# Reshaping an antibody against a Hymenobacter protein

Our starting design was an antibody Fv that sat against a mostly helical face of its target, a muconolactone isomerase domain-containing protein from Hymenobacter. Every structure and outcome here came from computation, not measurement.

The target: MTLRLPEYFDEGFMALIPAHRTFVNQLMEEGAVEVYAISADRSRGWITMNGASSEEVRAVVELLPLYRYFRQVEIDELFLFDSTASRFPRISLN

The starting design: VH: EVQLVQSGPEVKKPGASIKVSCRASGYNFNAHPITWVRQAPGQGLEWMGWILNHPSLKNSAQKFQGRVTMTTDTSTSTAYMEVRSLRSDDTAVYYCARRPSPTDDDPSQQYWGQGTLVTVSS VL: DIVMTQSPLSLPVTLGQPASISCRSSRGLPESDDENYFNWFQQRPGQSPRRLIHNVSNRDSGVPDRFSGSGSRTDFTLKISRVEAEDVGVYYCMQLDEEPETFGQGTKVEIK

Folding the sequences together gives this model.
Amino acid sequence: MTLRLPEYFDEGFMALIPAHRTFVNQLMEEGAVEVYAISADRSRGWITMNGASSEEVRAVVELLPLYRYFRQVEIDELFLFDSTASRFPRISLN
Amino acid sequence: EVQLVQSGPEVKKPGASIKVSCRASGYNFNAHPITWVRQAPGQGLEWMGWILNHPSLKNSAQKFQGRVTMTTDTSTSTAYMEVRSLRSDDTAVYYCARRPSPTDDDPSQQYWGQGTLVTVSS
Amino acid sequence: DIVMTQSPLSLPVTLGQPASISCRSSRGLPESDDENYFNWFQQRPGQSPRRLIHNVSNRDSGVPDRFSGSGSRTDFTLKISRVEAEDVGVYYCMQLDEEPETFGQGTKVEIK
């Protein structure tokens, strides 16, 4: 998923940040979110998610506290996802 | 076709609990949260909260936190809403509804259960 | 919590005449073509609620064109251009800008 953030973060946006971080952290613990990234200028974001379909991924995204401030949301199914953090088998780490 | 079928009416005594069921069919249960709304007799509508089956996400109104538990059963595509420590002012019709999404193919479609009357009397 | 205040709470109307229901939010609601922050609902006697209007002015499928919605920010209006017998019931406005989502108190429309 790719998104744009507003140029200006009003009081309502700022008030939702703690709840939004809590939801994202929970989703990362459950494995529904793999990567959460915000650009250095805070104008863009990228969220890499696991789901059985794009429909199910959209349902999660629409429940995020800051979703109402997201602009130009695009959800693409990935053919390939590769990350150094996800390369090690769970068994070898435990 | 999309359907939400709720459990039948119940009469409870104060202090008891009630678990209302909402069986969903005709759509992907994981793709849409279930919203719970209640209506006391002769009164207006009151939003209680919502639940998404998988991944498990939910939120409820502050006034119900501590007394209300929302759950789902994936194998039956059923949402549940439990109210504990019932009081007479919990007497209401309880509705489940499928929350419409801005990205739905037809965002003007909305689906409600038939309602479940819960009467709390001594 | 955002408080939604409807006026009037009771609206007796003559068949074929117009009806107008006002709803005021305690906080300005966002305006967006893409996001829905304000709805109107109808509840006929003995039935589940039915959404009539989403995102201020968009009629849901199967809603007659005699129903129209308008407004912005804090002030919203539902109009019925010519009231029919089947329009009897209670009408609710609803905000979806913040949780808890909240409804107005309801406006009871009845034929006098």

I'll mark the binder's heavy and light chains with H: and L:, numbering each sequentially; unprefixed residues are the target's.

The heavy chain made most of the contact. Its CDR-H2 loop covered a hydrophobic patch around Phe23, Leu27, Val60 and Leu63. CDR-H1 lay against Glu55 and Glu56, and CDR-H3 hydrogen-bonded to Glu62. From the light chain, L:Asp97 formed a salt bridge with Arg68. This design was our first lead.

## 1. H:N28S, H:N30D, H:S56Y, L:Y37R

With H:N28S, H:N30D, H:S56Y and L:Y37R, the complex was predicted to form less readily. No reliable pose emerged, so we can only infer why. H:Asn30 had rested on Glu56 and L:Tyr37 had grazed Arg68, so both replacements may have met like charges.

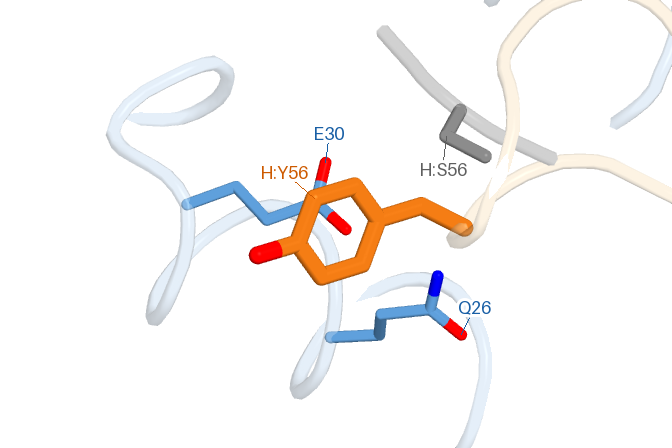
H:S56Y overlaid on the earlier pose near Gln26 and Glu30, with the old side chain gray, the new one orange and target residues blue. Dashes in these pictures mark polar contacts in a single prediction; the text counts only contacts that most of the models share.

## 2. H:N28G, H:P33A, H:L52R, H:K58H

Introducing H:N28G, H:P33A, H:L52R and H:K58H lowered predicted binding. This mutant could not be placed with confidence either. H:Leu52 had nestled against Val60 and Leu63, an unwelcoming spot for a charged arginine, though the other swaps may have contributed.

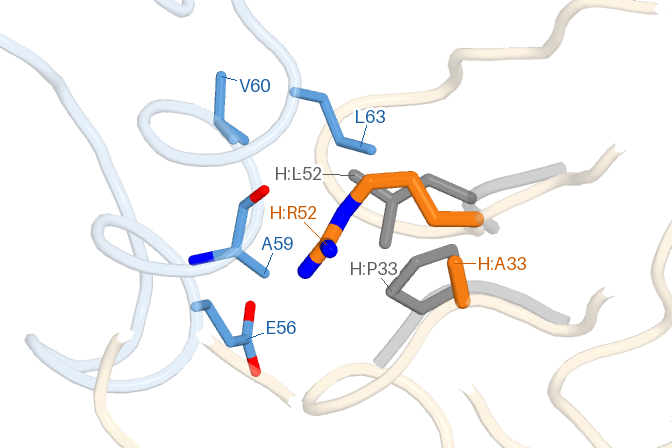
H:L52R and H:P33A on the earlier pose, with Glu56, Ala59, Val60 and Leu63.

## 3. H:P102L

As for H:P102L, modelled binding improved, and this mutant became the current lead. In CDR-H3, proline had only brushed Glu62. Leucine packed against Glu62 and Tyr67, and its backbone hydrogen-bonded to Glu62. Remember that proline has no backbone NH: the swap plausibly supplied both a donor and more nonpolar reach. L:Glu35 also settled against Tyr67.

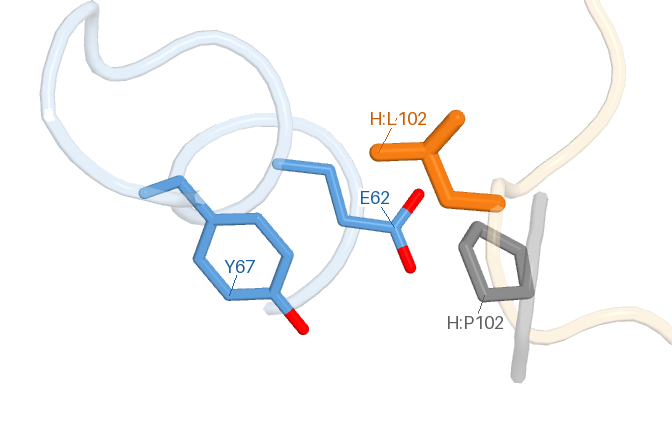
H:P102L with Glu62 and Tyr67.

## 4. H:S56G, H:L102S, H:T103D

H:S56G, H:L102S and H:T103D sent computed binding down against the current lead. H:Asp103 gained a salt bridge to Arg58, and H:Ser102 hydrogen-bonded to Glu62. But leucine's packing vanished, as did the backbone bonds from H:Ser56 to Gln26 and Glu30 and some CDR-H2 contact with Phe23 and Leu27. The new polar contacts apparently could not compensate.

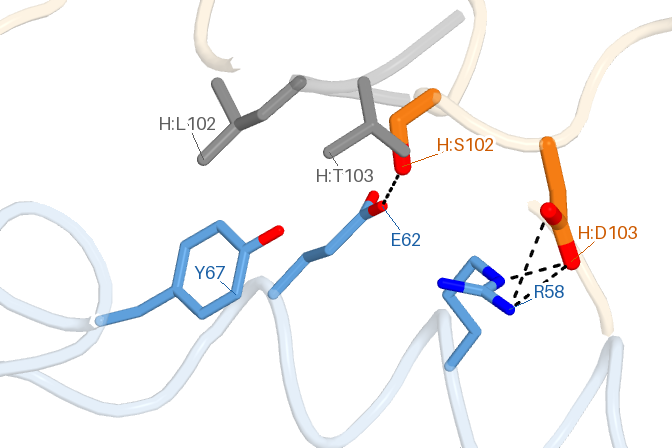
H:L102S and H:T103D with Arg58, Glu62 and Tyr67, the old binder overlaid on the new pose.

## 5. H:S56G, H:R99Y, H:T103R

When the binder took on H:S56G, H:R99Y and H:T103R, the complex was expected to form less readily. H:Arg103 reached Tyr67 and the Phe70 backbone, while H:Leu102 lost its hold on Glu62 and Tyr67; perhaps the long arginine displaced its neighbor. H:Gly56 again lacked serine's backbone bonds, and H:Tyr99 found no lasting contact.

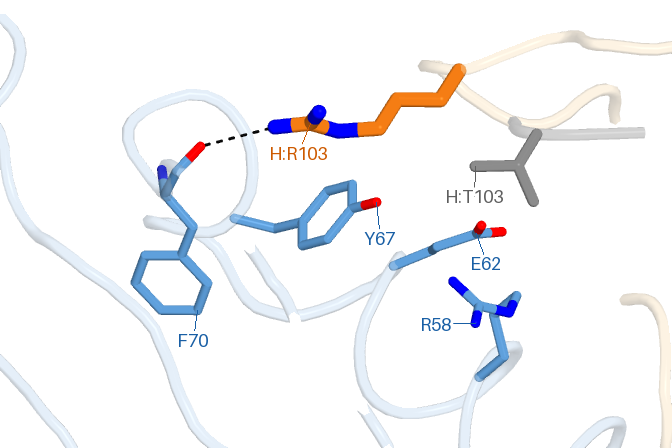
H:T103R with Arg58, Glu62, Tyr67 and Phe70.

## 6. L:L96N

Introducing L:L96N left predicted binding about where it was. Neither leucine nor asparagine at this CDR-L3 position touched the target consistently, which probably explains the indifference. The current lead stayed.

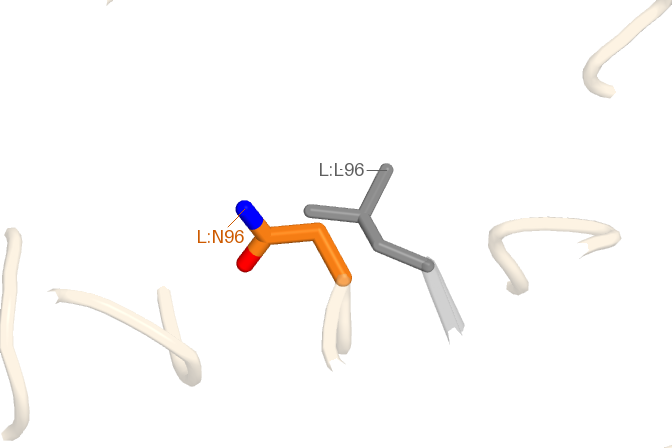
L:L96N, with no target residue near enough to draw.

## 7. H:S56T, H:L57I, H:S101Y

In the case of H:S56T, H:L57I and H:S101Y, modelled binding was essentially unaffected. The large H:Tyr101 spread over Arg58, Ala59 and Glu62, trading serine's hydrogen bond to Glu62 for one to the Glu55 backbone. H:Ile57 exchanged Leu27 for Leu63, H:Thr56 let go of Glu30, and CDR-H1 lost some packing. Gains and losses seemingly cancelled, and nothing was kept.

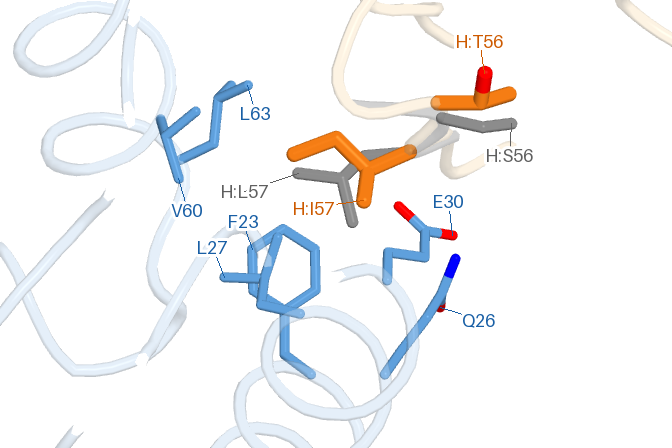
H:L57I and H:S56T with Phe23, Gln26, Leu27, Glu30 and Leu63.

## 8. H:N28W, H:N30I, H:L102F, L:D97F

H:N28W, H:N30I, H:L102F and L:D97F put computed binding far below the current lead. There was no trustworthy pose to inspect. Hydrophobic groups replaced the asparagines beside Glu56 and the aspartate paired with Arg68, possibly leaving those charges without polar partners.

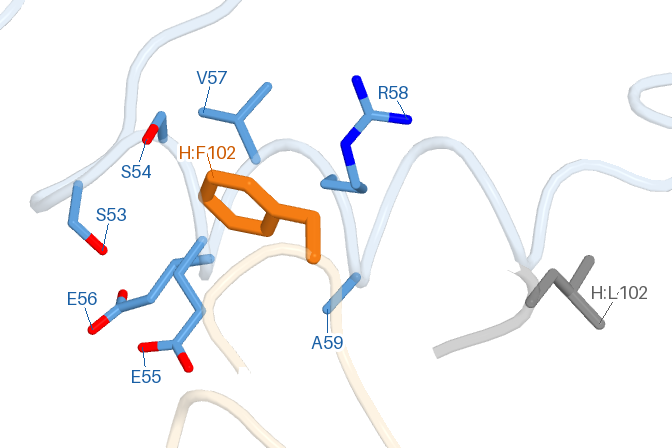
H:L102F on the earlier pose, with target residues Ser53 through Ala59.

## 9. H:S56N

With H:S56N, the complex was predicted to form about as readily, and serine stayed. This CDR-H2 position kept its backbone bond to Gln26 and lost the one to Glu30, suggesting that the latter mattered little.

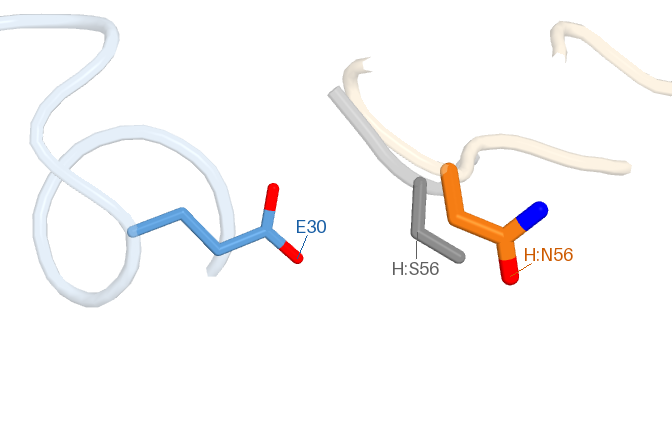
H:S56N beside Glu30.

## 10. H:N30K, H:A31D, H:T103W, L:E98Y

Introducing H:N30K, H:A31D, H:T103W and L:E98Y sharply lowered predicted binding. With the pose uncertain, I can offer only suspects. Aspartate brought negative charge where H:Ala31 had touched Glu55, and tryptophan brought bulk where H:Thr103 had hydrogen-bonded to Glu62.

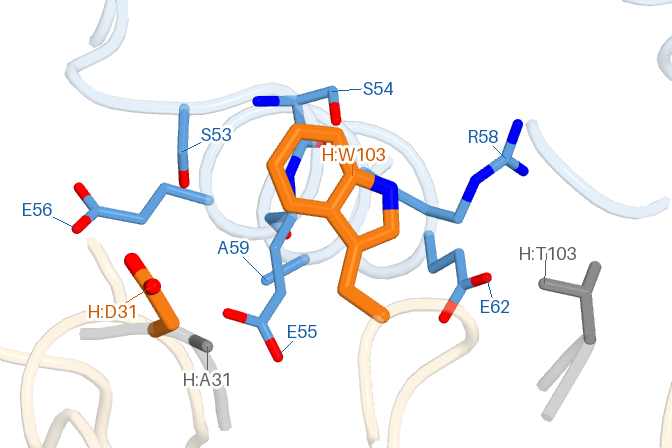
H:T103W and H:A31D on the earlier pose, with Glu55, Glu56, Arg58 and Glu62.

## 11. H:K58S, L:P30L, L:S32N, L:D97T

Turning to H:K58S, L:P30L, L:S32N and L:D97T, modelled binding improved, and all were carried forward. Previously idle CDR-L1 positions engaged: L:Leu30 lay against Arg68 and Tyr69, and L:Asn32 hydrogen-bonded to the Phe70 backbone. L:Thr97 kept the backbone bond to Arg68 without the salt bridge, while H:Ser58 made no stable contact. The new light-chain foothold probably outweighed the losses, which included contacts with Gln26, Leu27 and Tyr67.

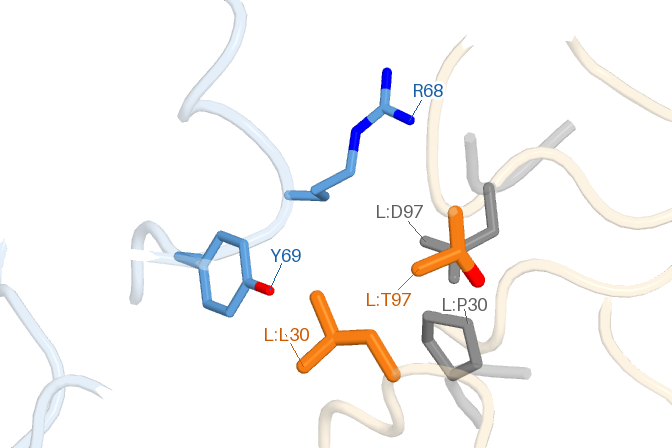
L:D97T and L:P30L with Arg68 and Tyr69.

## 12. H:T103S, L:Y37F, L:T97D

H:T103S, L:Y37F and L:T97D left computed binding level with the current lead, which stayed. L:Phe37 leaned on Arg68 as tyrosine had, hinting that the ring sufficed. Restoring L:Asp97 did not restore its salt bridge. H:Ser103 lost threonine's hydrogen bond to Arg58, while L:Asn32 gained one to the Arg68 backbone.

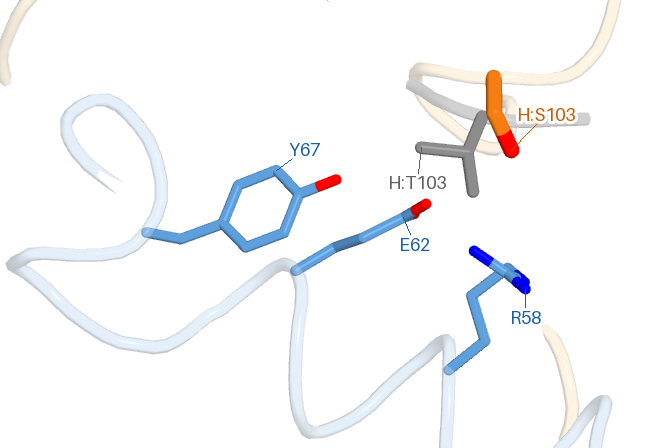
H:T103S with Arg58, Glu62 and Tyr67.

## 13. H:P33A, L:N36T, L:E98Q

Once the binder carried H:P33A, L:N36T and L:E98Q, the complex was expected to form more readily, making this the current lead. The swapped residues' own contacts don't explain it: H:Ala33 still met Leu63, L:Thr36 stayed disengaged, and L:Gln98 only skimmed Arg68. Elsewhere, H:Pro55 regained Leu27, L:Asn32 added Tyr69 and the Arg68 backbone, and H:Leu57 left Phe23, so the binder may have reseated slightly.

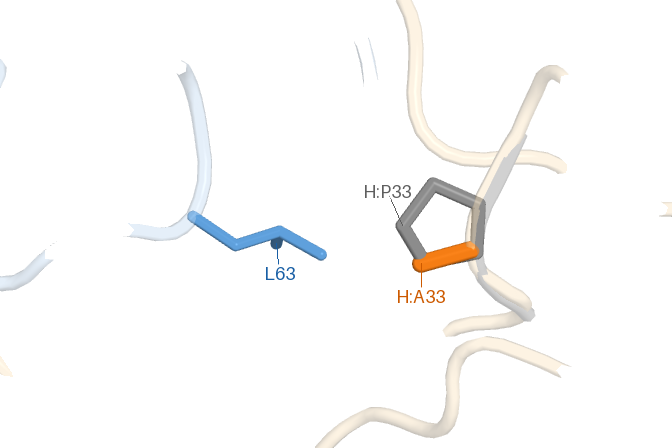
H:P33A beside Leu63.

## 14. H:L52I, H:L57F, H:R99S, L:L30Y

Introducing H:L52I, H:L57F, H:R99S and L:L30Y greatly reduced predicted binding. No dependable pose remained. Every replaced residue had been packing: the heavy-chain ones against the hydrophobic patch, L:Leu30 against Arg68 and Tyr69. Changing their shapes together may have spoiled the fit.

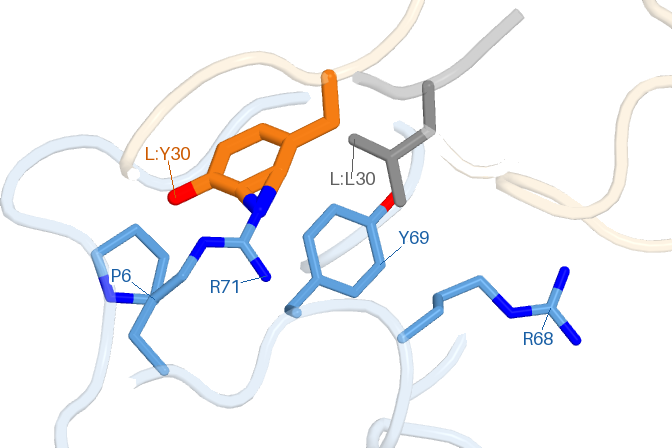
L:L30Y with Pro6, Arg68, Tyr69 and Arg71.

## 15. H:R99Y, L:L96N, L:E99D

As for H:R99Y, L:L96N and L:E99D, modelled binding improved, and all were kept. H:Arg99 had touched Leu63 with its positive charge close to Arg68. Tyrosine preserved that packing and hydrogen-bonded to Arg68, plausibly turning repulsion into attraction. L:Asn96 retained a backbone bond to Arg68, and L:Asp99 had no regular partner. Some contacts went, including a salt bridge from L:Glu101 to Arg68.

Recall that H:Tyr99 had found no partner in mutant 5. Any benefit therefore seemed to depend on its surroundings.

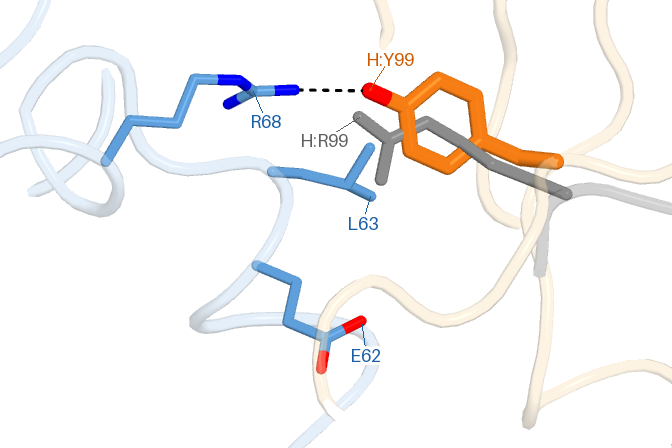
H:R99Y with Glu62, Leu63 and Arg68.

## 16. H:N30S, H:L57E, H:L102I

H:N30S, H:L57E and H:L102I drove computed binding far below the current lead. Lacking a credible pose, we must reason from the old contacts. Glutamate put a charge where H:Leu57 had covered Phe23, and isoleucine, branching nearer the backbone, may have disturbed the fit against Glu62 and Tyr67.

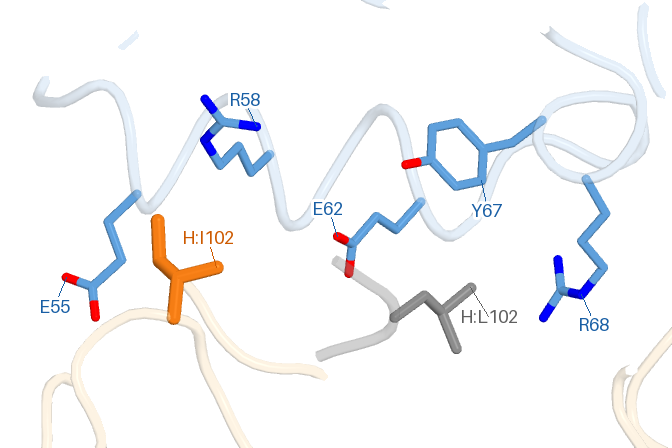
H:L102I on the earlier pose, with Arg58, Glu62, Tyr67 and Arg68.

## What this target wants from a binder

The best design was mutant 15, which also carried the swaps of mutants 3, 11 and 13. Its predicted binding was far better than the starting design's, though confidence in the interface was only moderate.

Its sequence: VH: EVQLVQSGPEVKKPGASIKVSCRASGYNFNAHAITWVRQAPGQGLEWMGWILNHPSLSNSAQKFQGRVTMTTDTSTSTAYMEVRSLRSDDTAVYYCARYPSLTDDDPSQQYWGQGTLVTVSS VL: DIVMTQSPLSLPVTLGQPASISCRSSRGLLENDDETYFNWFQQRPGQSPRRLIHNVSNRDSGVPDRFSGSGSRTDFTLKISRVEAEDVGVYYCMQNTQDPETFGQGTKVEIK

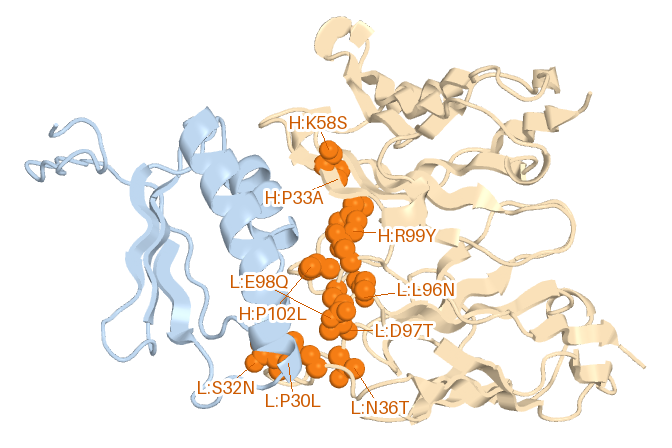
The final complex, with the target pale blue, the binder pale orange and side chains changed from the start as orange spheres.

So what should you take away? The predictions favored nonpolar cover for Phe23, Leu27, Val60 and Leu63, supplied by H:Ala33, H:Trp50, H:Leu52, H:Pro55 and H:Leu57. Around Glu62 and Tyr67, they favored H:Leu102, with its available backbone NH and aliphatic side chain, beside a small hydroxyl residue such as H:Thr103.

From Arg68 to Arg71, they favored neutral partners: packing from L:Leu30 and the L:Tyr37 ring, and hydrogen bonds from L:Asn32, H:Tyr99 and the L:Asn96 backbone. A salt bridge appeared dispensable.

The warnings are more tentative, because those swaps came in groups. The predictions leaned against charges on the hydrophobic patch, acidic or bulky hydrophobic residues facing Glu55 and Glu56, glycine replacing H:Ser56, large or charged replacements for H:Thr103, and reshaping several packed leucines at once.